# Mutations of an antibody Fv directed at a cupin domain

The target was a Cupin 2 conserved barrel domain protein from the Terrabacteria group.

Target sequence: MAAQEILGHFELAGEIDRLTPGPGASGRRAETLVKTDRLRVVLVTMLSGAALDEHTAPGPITIHALRGRFLVTVGDAEHALPAGDLIAIDTRVPHAVRALDDGAFLLTIGWGPGVTEEPAAVQS

Starting Fv, numbered sequentially along its heavy (H:) and light (L:) chains: VH: EVQLVESGGGLVQPGGSLRLSCAASGFTLSGSAMHWVRQAPGKGLEWVAYIDTYTGEESYADSVKGRFTISADTSKNTAYLQMNSLRAEDTAVYYCARADEDKPYLDYFAYWGQGTLVTVSS VL: DIQMTQSPSSLSASVGDRVTITCRASQSVLNFLAWYQQKPGKAPKLLIYSASRLQSGVPSRFSGSRSGTDFTLTISSLQPEDFATYYCQQHQITPFTFGQGTKVEIK

Predicted structure:
């Protein structure tokens, strides 16, 4: 077992400013801040109108709006996500994110132990 | 089962451009990361770039920043490497690579294509 | 950038020998270190990931270990098919740098 270590310490306002999308094609940037076999933390910045298309994740996620407003689509439903709000989405539930303003959110992805360390329990 | 097939390599003059493709089968590219790794003749391995199709994260080695652009078309299950302003030192076999299917966010390379040769000669 | 320094650059050994290859990271990469085998004209093949986890289908004579920023690939009993060049690669943070390689020659 690896020793306990601090995996990173981030001043997010400065990281958002550094990661602001340029005049590129997609209008979004992303950077992984923390990565382990159990956890991934990603900072995402978007210009108004940019999107993450519908996807599923291999574990549960949170989307935490840091600046601006976002629209999070889960299945057929849309959920407003203003700055300061957090939505949690379960494993393999389809979702999409669209920026209503220039903004940023923190995406945290949990990673199940059955894929890296031990067999998962039977799920029902 | 999982296969990666590169194409698009060839001979090009310095300052020229090429676009490499990496066609994936046996898994869905959406929601995963894909990498390009290159190897100059007689030399070691060099990581070049990756794209994460879920987050949109792109990252590049300093040697190619500003000249190369990685992209993906998930509807075609294909990743691309657009290479502009090519230099002699870009001559290499280019591989696409990824982690195991059940660990798509770890950045070791369990699957590799066969490679495609890019030759930049003056 | 994290520099990955492999040693030795080459070695010769007999079938049955225990072979050790080392890789040192210029800063901590936690356990995120992979080992690859590459034969001439072929793509690399993953042996070990996360410092010590054996990839499916890789013979158990291959093992990996970590001590701080020092990583070791061990082949417990060298076989004729193990003639190859071996690379380490850190997979913690971009750029995901490789070591320079170690060529293992048999007999």
């Amino acid at each position: 077992m690896a020793a306990q270590e601090i995996l990173g310490h981030f001043e997010l306002a400065g990281e958002i400013d550094r990661l602001t999308p340029g005049p590129g094609a997609s209008g979004r940037r992303a950077e992984t801040l923390v990565k382990t076999d159990r956890l991934r933390v990603v900072l995402v910045t978007m210009l108004s109108g940019a999107a993450l298309d519908e996807h599923t994740a291999p574990g549960p996620i949170t989307i935490h709006a840091l600046r601006g407003r976002f629209l999070v689509t889960v299945g057929d439903a849309e959920h407003a996500l203003p700055a300061g709000d957090l939505i949690a989405i379960d494993t393999r539930v389809p979702h999409a994110v669209r920026a209503l303003d220039d903004g940023a959110f923190l995406l945290t992805i949990g990673w199940g132990p059955g894929v890296t360390e031990e067999p998962a329990a039977v799920q029902s | 089962e999982v296969q990666l097939v590169e194409s698009g390599g060839g001979l090009v003059q310095p300052g020229g451009s090429l676009r490499l493709s990496c066609a994936a089968s046996g898994f869905t590219l959406s929601g995963s990361a894909m990498h390009w790794v290159r190897q100059a003749p007689g030399k070691g391995l060099e990581w070049v770039a990756y794209i994460d199709t879920y987050t949109g994260e792109e990252s590049y080695a300093d040697s190619v920043k500003g000249r190369f652009t990685i992209s993906a078309d998930t509807s075609k299950n294909t990743a691309y490497l657009q290479m502009n302003s090519l230099r002699a030192e870009d001559t290499a076999v280019y591989y696409c690579a990824r982690a195991d299917e059940d660990k798509p966010y770890l950045d070791y390379f369990a699957y590799w294509g066969q490679g495609t040769l890019v030759t930049v000669s003056s | 950038d994290i520099q990955m320094t492999q040693s030795p650059s080459s070695l010769s050994a007999s079938v049955g020998d225990r072979v050790t290859i080392t890789c040192r990271a210029s800063q901590s990469v936690l356990n995120f270190l992979a080992w690859y085998q590459q034969k001439p004209g072929k793509a690399p093949k993953l042996l070990i990931y996360s410092a010590s986890r054996l990839q499916s289908g890789v013979p158990s004579r291959f093992s990996g270990s970590r001590s701080g920023t020092d990583f070791t690939l061990t082949i417990s009993s060298l076989q004729p098919e193990d003639f190859a060049t071996y690379y380490c690669q850190q997979h913690q943070i971009t750029p995901f740098t490789f070591g320079q390689g170690t060529k293992v020659e048999i007999k």

All structures and binding effects described here were computed rather than measured.

(1) In silico, H:Gly56Trp raised affinity for the target. The glycine, in CDR-H2, had only grazed Arg28, Ala30 and Leu52 of the target, whose residues carry no prefix here. The tryptophan rested against Arg28, an indole beside an arginine being a favorable pairing that probably outweighed the loss of packing between H:Tyr54 and His95. This variant became the incumbent, the best design so far.

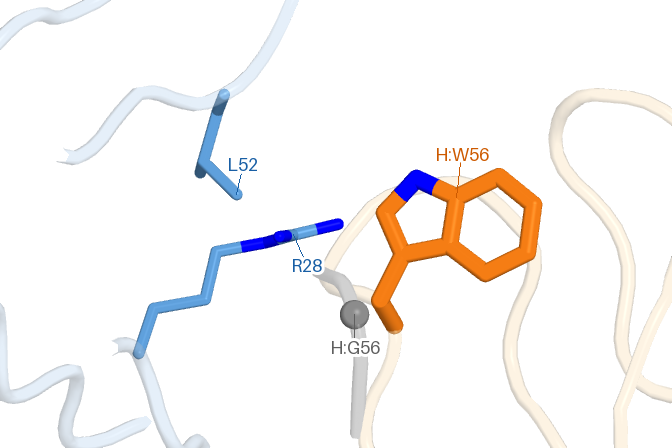
H:Gly56Trp near Arg28 and Leu52, with the old side chain gray, the new one orange and target residues blue. Here and below, any dashes link polar atoms that lie close in one sampled model; the text counts only contacts that most of the models share.

(2) The H:Glu57Ile variant lost much of its predicted affinity. This CDR-H2 glutamate had lain along Ala30, Glu31 and Thr32, hydrogen-bonding to Thr32 and its backbone and forming a salt bridge with Arg40. Isoleucine can supply none of those polar bonds, and the complex could not be modelled reliably.

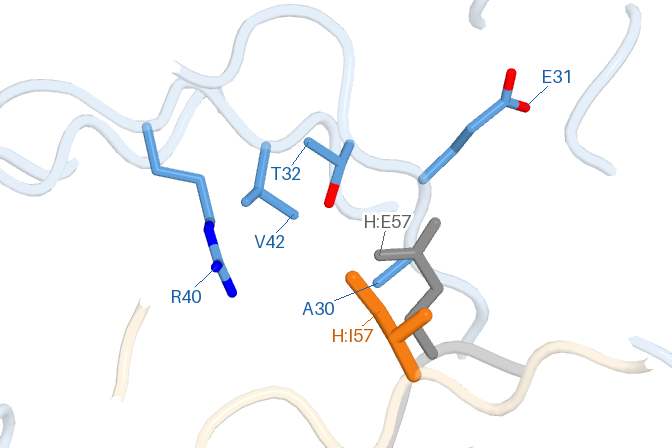
H:Glu57Ile with Ala30, Glu31, Thr32, Arg40 and Val42.

(3) For L:His91Leu, in CDR-L3, the computed call was better. The histidine had only brushed Lys35 in the incumbent, whereas the leucine made a backbone hydrogen bond to it. The binder also moved, so that Arg40 exchanged its salt bridges with H:Asp52 and H:Glu57 for one with H:Asp107 and a backbone hydrogen bond with H:Tyr105. The benefit may have come from this reseating, and the mutation was carried forward.

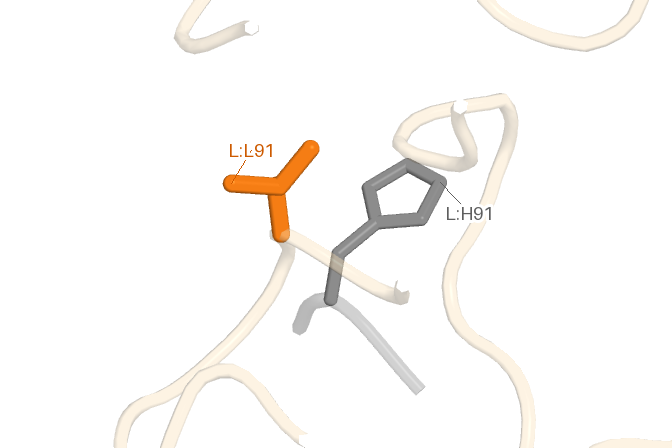
L:His91Leu, with no target residue close enough to draw.

(4) In silico, H:Ala99Pro left affinity about the same. Proline restricts the backbone, but neither residue at this CDR-H3 position made lasting contact with the target. The binder settled differently, and the incumbent stood.

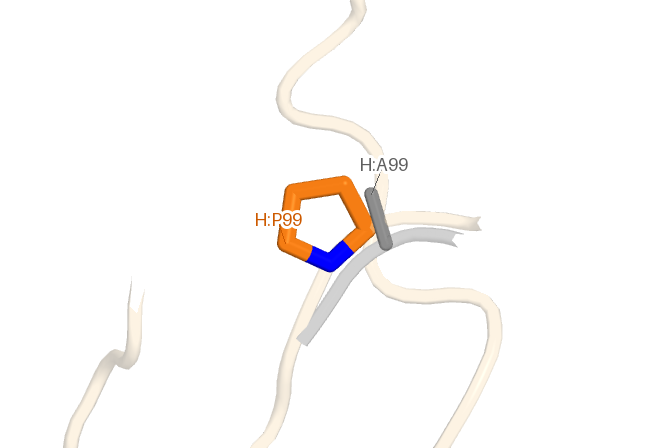
H:Ala99Pro, with no target residue within drawing range.

(5) The L:Arg53Ser variant roughly kept its predicted affinity. The CDR-L2 arginine had skimmed Val115 and Thr116, while the shorter serine, in an altered pose, engaged nothing. That marginal contact seemed dispensable, though the mutation was not retained.

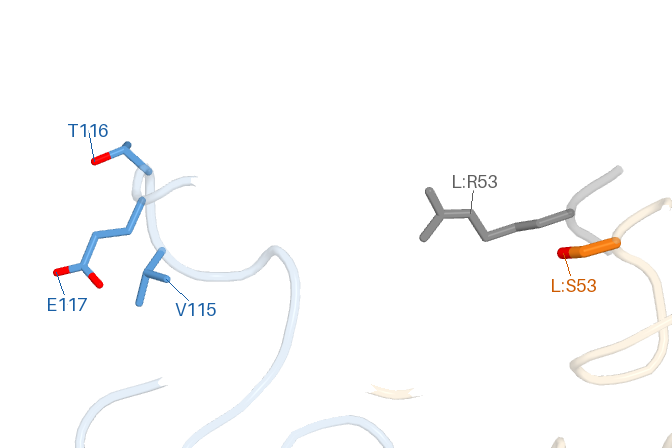
L:Arg53Ser near Val115, Thr116 and Glu117.

(6) For H:Glu58Lys, the computed call was far worse. The CDR-H2 glutamate had only just reached Ala30; the lysine lost this contact and the binder moved. So small a loss does not explain the result, although a positive charge may be unwelcome on a loop that approaches Arg28 and Arg40.

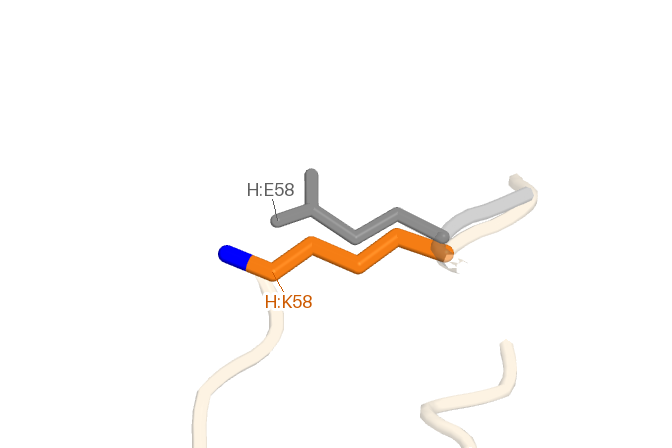
H:Glu58Lys, with no target residue near enough to show.

(7) In silico, H:Tyr54Gln lowered affinity sharply. The CDR-H2 tyrosine had nestled against His55 and Leu107 and hydrogen-bonded to His95. Glutamine stayed against His55 and added a backbone hydrogen bond there, but lost the other partners, and H:Tyr105 left Pro58 as the binder shifted. A flexible amide was probably a poor substitute for a phenol ring in this partly hydrophobic site.

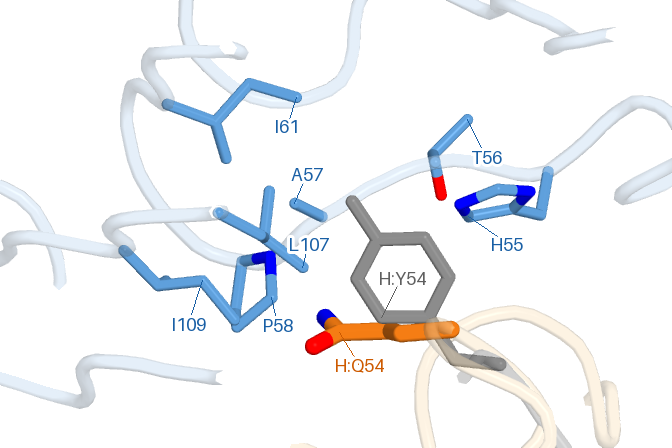
H:Tyr54Gln among His55, Ala57, Pro58, Ile61, Leu107 and Ile109.

(8) The variant combining H:Thr53Asn and L:Arg53Tyr lost much of its predicted affinity. In CDR-H2, the backbone hydrogen bond from H:Thr53 to His55 disappeared, as did the light chain's faint contact with Val115 and Thr116. In the new pose H:Asp52 regained Arg40 and H:Trp56 met Leu52, but H:Tyr105 parted from Arg40 and Pro58. The tolerance of serine at L:53 cast suspicion on the heavy-chain mutation, but neither was tested alone.

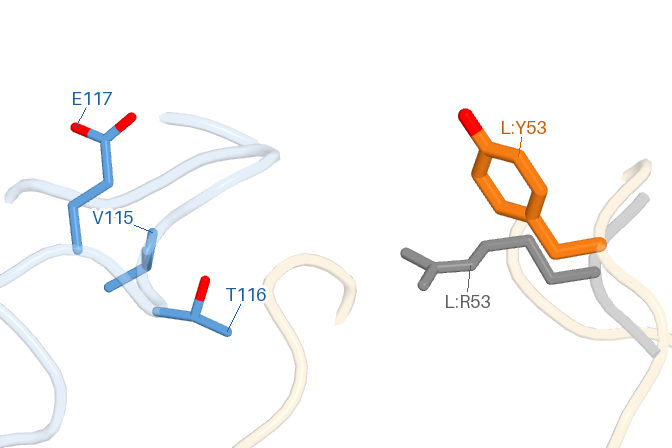
L:Arg53Tyr near Val115, Thr116 and Glu117.

(9) For L:Leu91Ser, the computed call was no real difference. Serine preserved the backbone hydrogen bond to Lys35, while a repositioning let H:Asp52 pair with Arg40 and H:Tyr105 form a backbone bond with Lys35. Since a small polar residue served as well as leucine, the earlier gain probably owed more to removing histidine than to hydrophobicity. Leucine stayed.

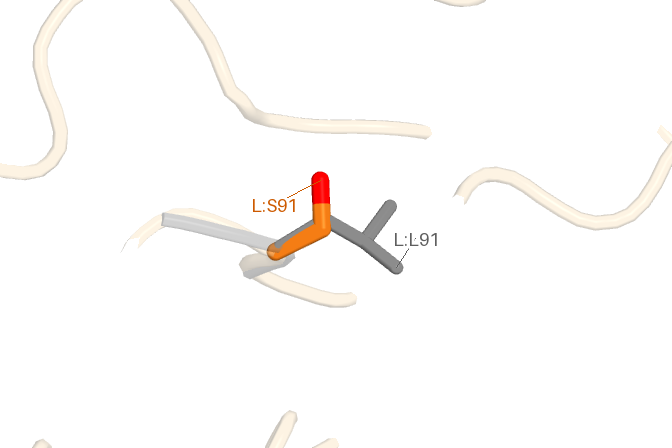
L:Leu91Ser, with no target residue close enough to appear.

(10) In silico, H:Glu57Asp weakened binding greatly. No dependable model of the complex emerged, although the charge was conserved. Aspartate is a methylene shorter, and presumably could not both lie along Ala30 and Glu31 and reach Thr32 as glutamate had.

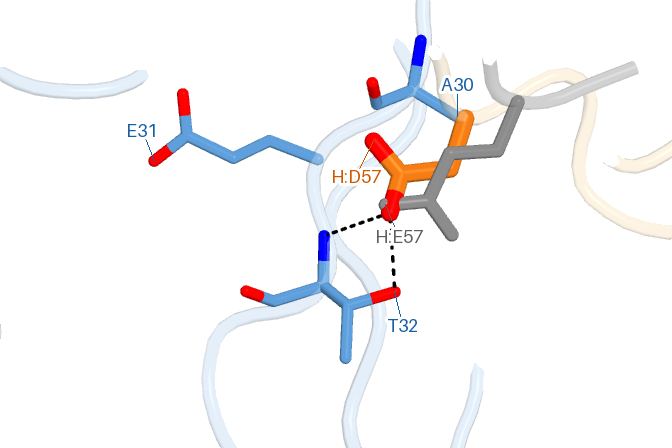
H:Glu57Asp beside Ala30, Glu31 and Thr32.

(11) The H:Tyr54Trp variant lost predicted affinity, though less than the glutamine variant had. With the binder displaced, the indole contacted Leu52, His55, His95 and Leu107 and hydrogen-bonded to the backbone of Asp53. Like glutamine, however, it lacked the hydrogen bond to His95. Aromatic bulk appeared to compensate only partly for the fit and hydroxyl of tyrosine.

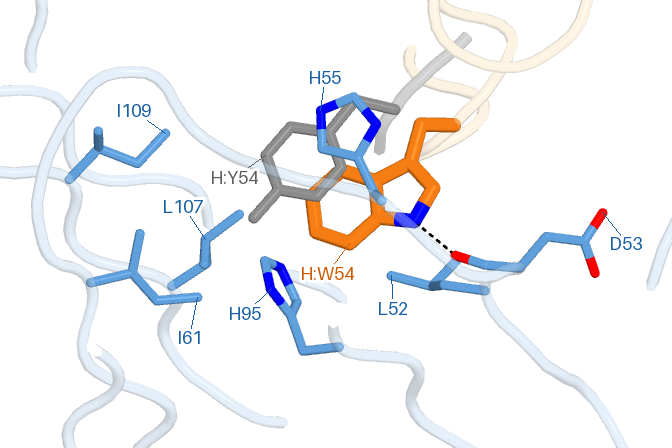
H:Tyr54Trp among Leu52, Asp53, His55, His95, Leu107 and Ile109.

(12) For H:Leu106Gly, in CDR-H3, the computed call was essentially unchanged. Neither residue engaged the target consistently. The binder moved and neighboring H:Tyr105 lost its hold on Arg40, Pro58 and Trp111, which suggested that those contacts were not essential. The incumbent remained.

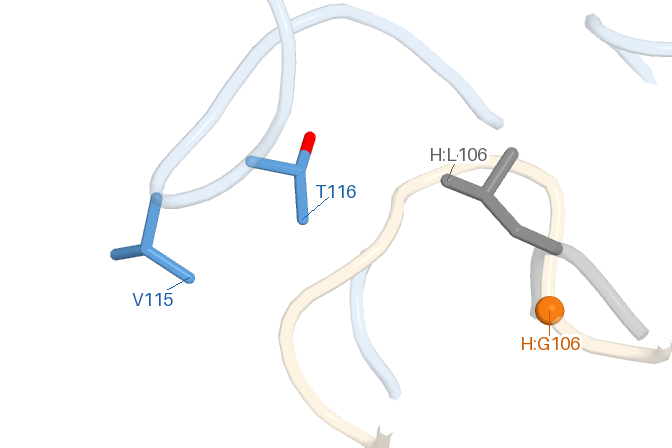
H:Leu106Gly near Val115 and Thr116.

(13) In silico, H:Glu57Asn cut affinity severely, and again no trustworthy pose was found. Asparagine can form hydrogen bonds, but it is shorter than glutamate and uncharged. Together with isoleucine and aspartate, it implied that the strand from Ala30 to Thr32 required a polar group with the reach of glutamate.

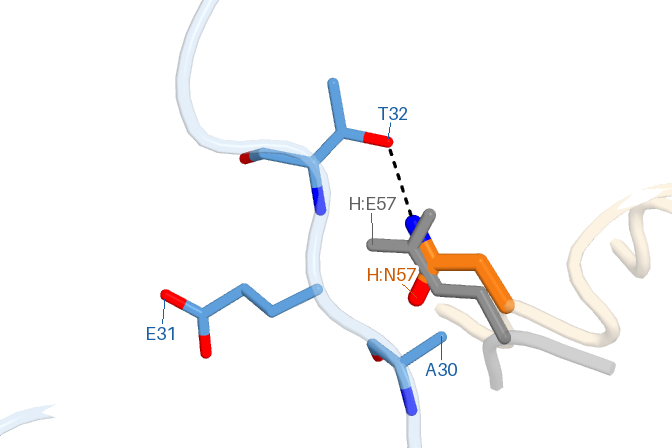
H:Glu57Asn beside Ala30, Glu31 and Thr32.

(14) The variant combining H:Ala99Pro and H:Tyr105Lys gained predicted affinity. Neither new CDR-H3 residue held the target, so the tyrosine's backbone hydrogen bond to Arg40 and its packing with Pro58 and Trp111 were lost. In the rearranged complex, H:Lys103 bonded to the backbone of Pro58 and lay against Trp111, while H:Leu106 met Pro58. The gain was thus probably indirect. Proline alone had been neutral, but lysine was never tested without it, so the credit belonged to the pair, and both entered the incumbent.

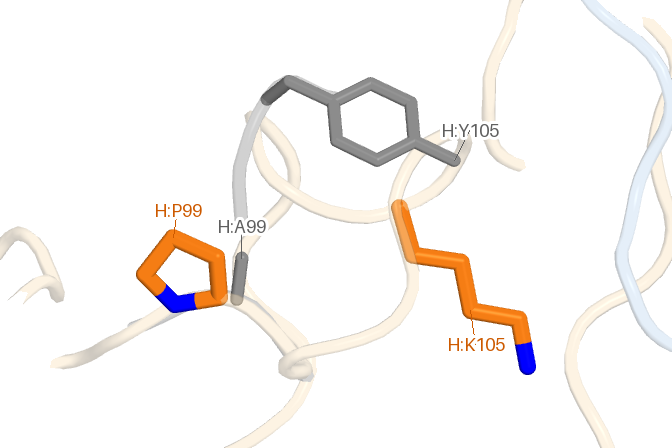
H:Tyr105Lys and H:Ala99Pro, with the old binder laid onto the new pose and no target residue close enough to draw.

(15) For H:Glu57Ile on this new background, the computed call was far worse. Isoleucine kept contact with Ala30 but lost Glu31 and the hydrogen bonds to Thr32. As the binder shifted, H:Asp107 no longer packed with Lys35, nor L:Leu30 with Thr36. The glutamate seemed to help position the wider interface.

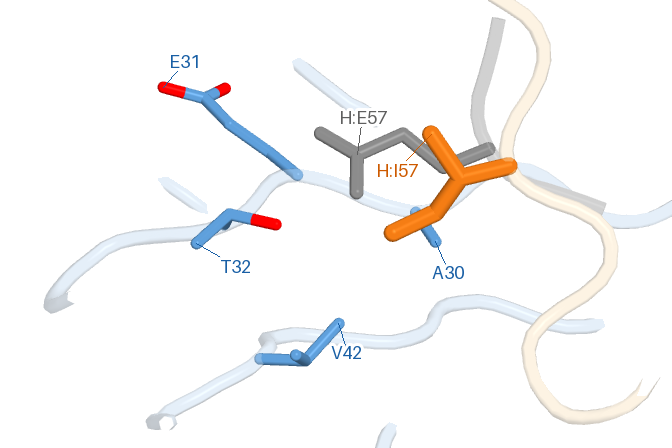
H:Glu57Ile with Ala30, Glu31, Thr32 and Val42.

(16) In silico, L:Leu54Phe did not appreciably alter affinity. Although the pose changed, neither hydrophobic residue at this CDR-L2 position had a persistent partner on the target, and the mutation was not kept.

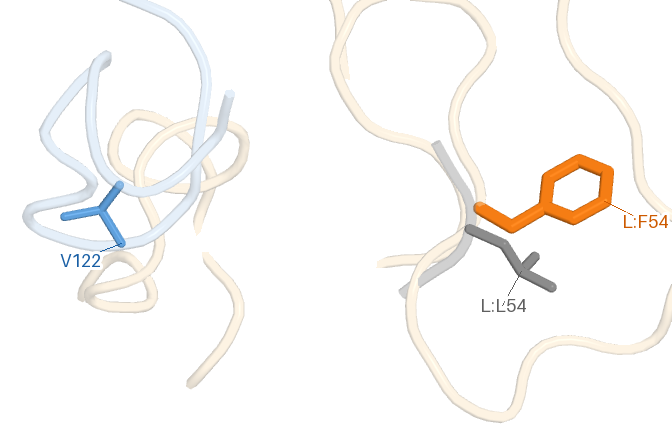
L:Leu54Phe near Val122.

(17) The H:Pro104Glu variant kept about the same predicted affinity. The CDR-H3 proline had lightly touched Val115 and Glu117, which the glutamate did not. H:Lys103 also lost its bond to Pro58 and its contact with Trp111, and H:Tyr54 left Ala57. The contacts do not explain why these losses cost so little. The incumbent was retained.

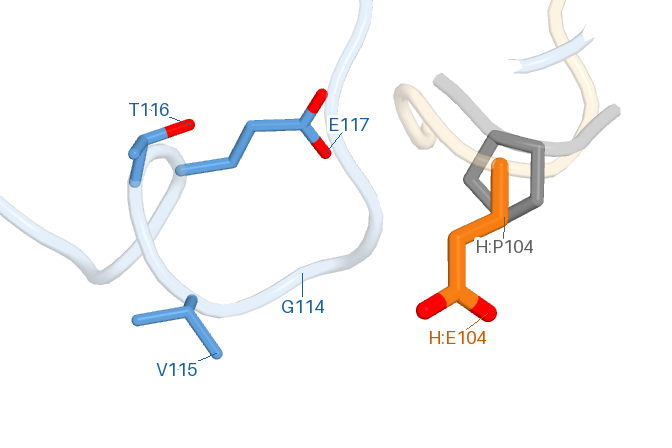
H:Pro104Glu near Gly114, Val115, Thr116 and Glu117.

The best design overall was variant 14, carrying H:Gly56Trp, H:Ala99Pro, H:Tyr105Lys and L:His91Leu. It was predicted to bind far better than the starting Fv, through a confidently modelled interface.

Final sequence: VH: EVQLVESGGGLVQPGGSLRLSCAASGFTLSGSAMHWVRQAPGKGLEWVAYIDTYTWEESYADSVKGRFTISADTSKNTAYLQMNSLRAEDTAVYYCARPDEDKPKLDYFAYWGQGTLVTVSS VL: DIQMTQSPSSLSASVGDRVTITCRASQSVLNFLAWYQQKPGKAPKLLIYSASRLQSGVPSRFSGSRSGTDFTLTISSLQPEDFATYYCQQLQITPFTFGQGTKVEIK

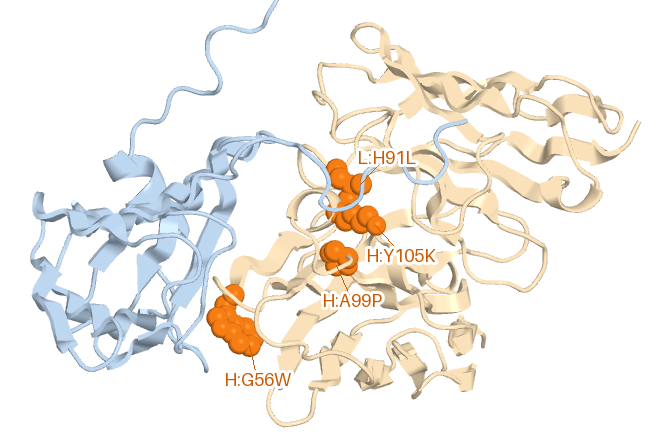
The final complex, with the target pale blue, the binder pale orange and side chains that differ from the start as orange spheres.

Against this target, the predictions favored above all a well-fitted CDR-H2. They called for glutamate at H:57, lying along Ala30 to Thr32 and hydrogen-bonding to Thr32; tyrosine at H:54, set against His55, Ala57 and Leu107 and bonding to His95; and tryptophan rather than glycine at H:56, covering Arg28.

A second patch centered on Lys35, Thr36 and Arg40. There the acidic H:Asp107 paired with both basic residues and L:Leu30 and L:Phe32 supplied packing, though none of these was varied. L:91 bonded to Lys35 through backbone, with leucine or serine favored over histidine. In CDR-H3, the predictions preferred H:Pro99 and H:Lys105 together, leaving H:Lys103 and H:Leu106 to cover Pro58 and Trp111, although contacts in this region appeared replaceable.

The predictions disfavored shorter or nonpolar residues at H:57, glutamine or tryptophan at H:54, lysine at H:58, and H:Thr53Asn combined with L:Arg53Tyr. Single mutations at the periphery, in CDR-L2 or facing Val115 to Glu117, offered no computed advantage.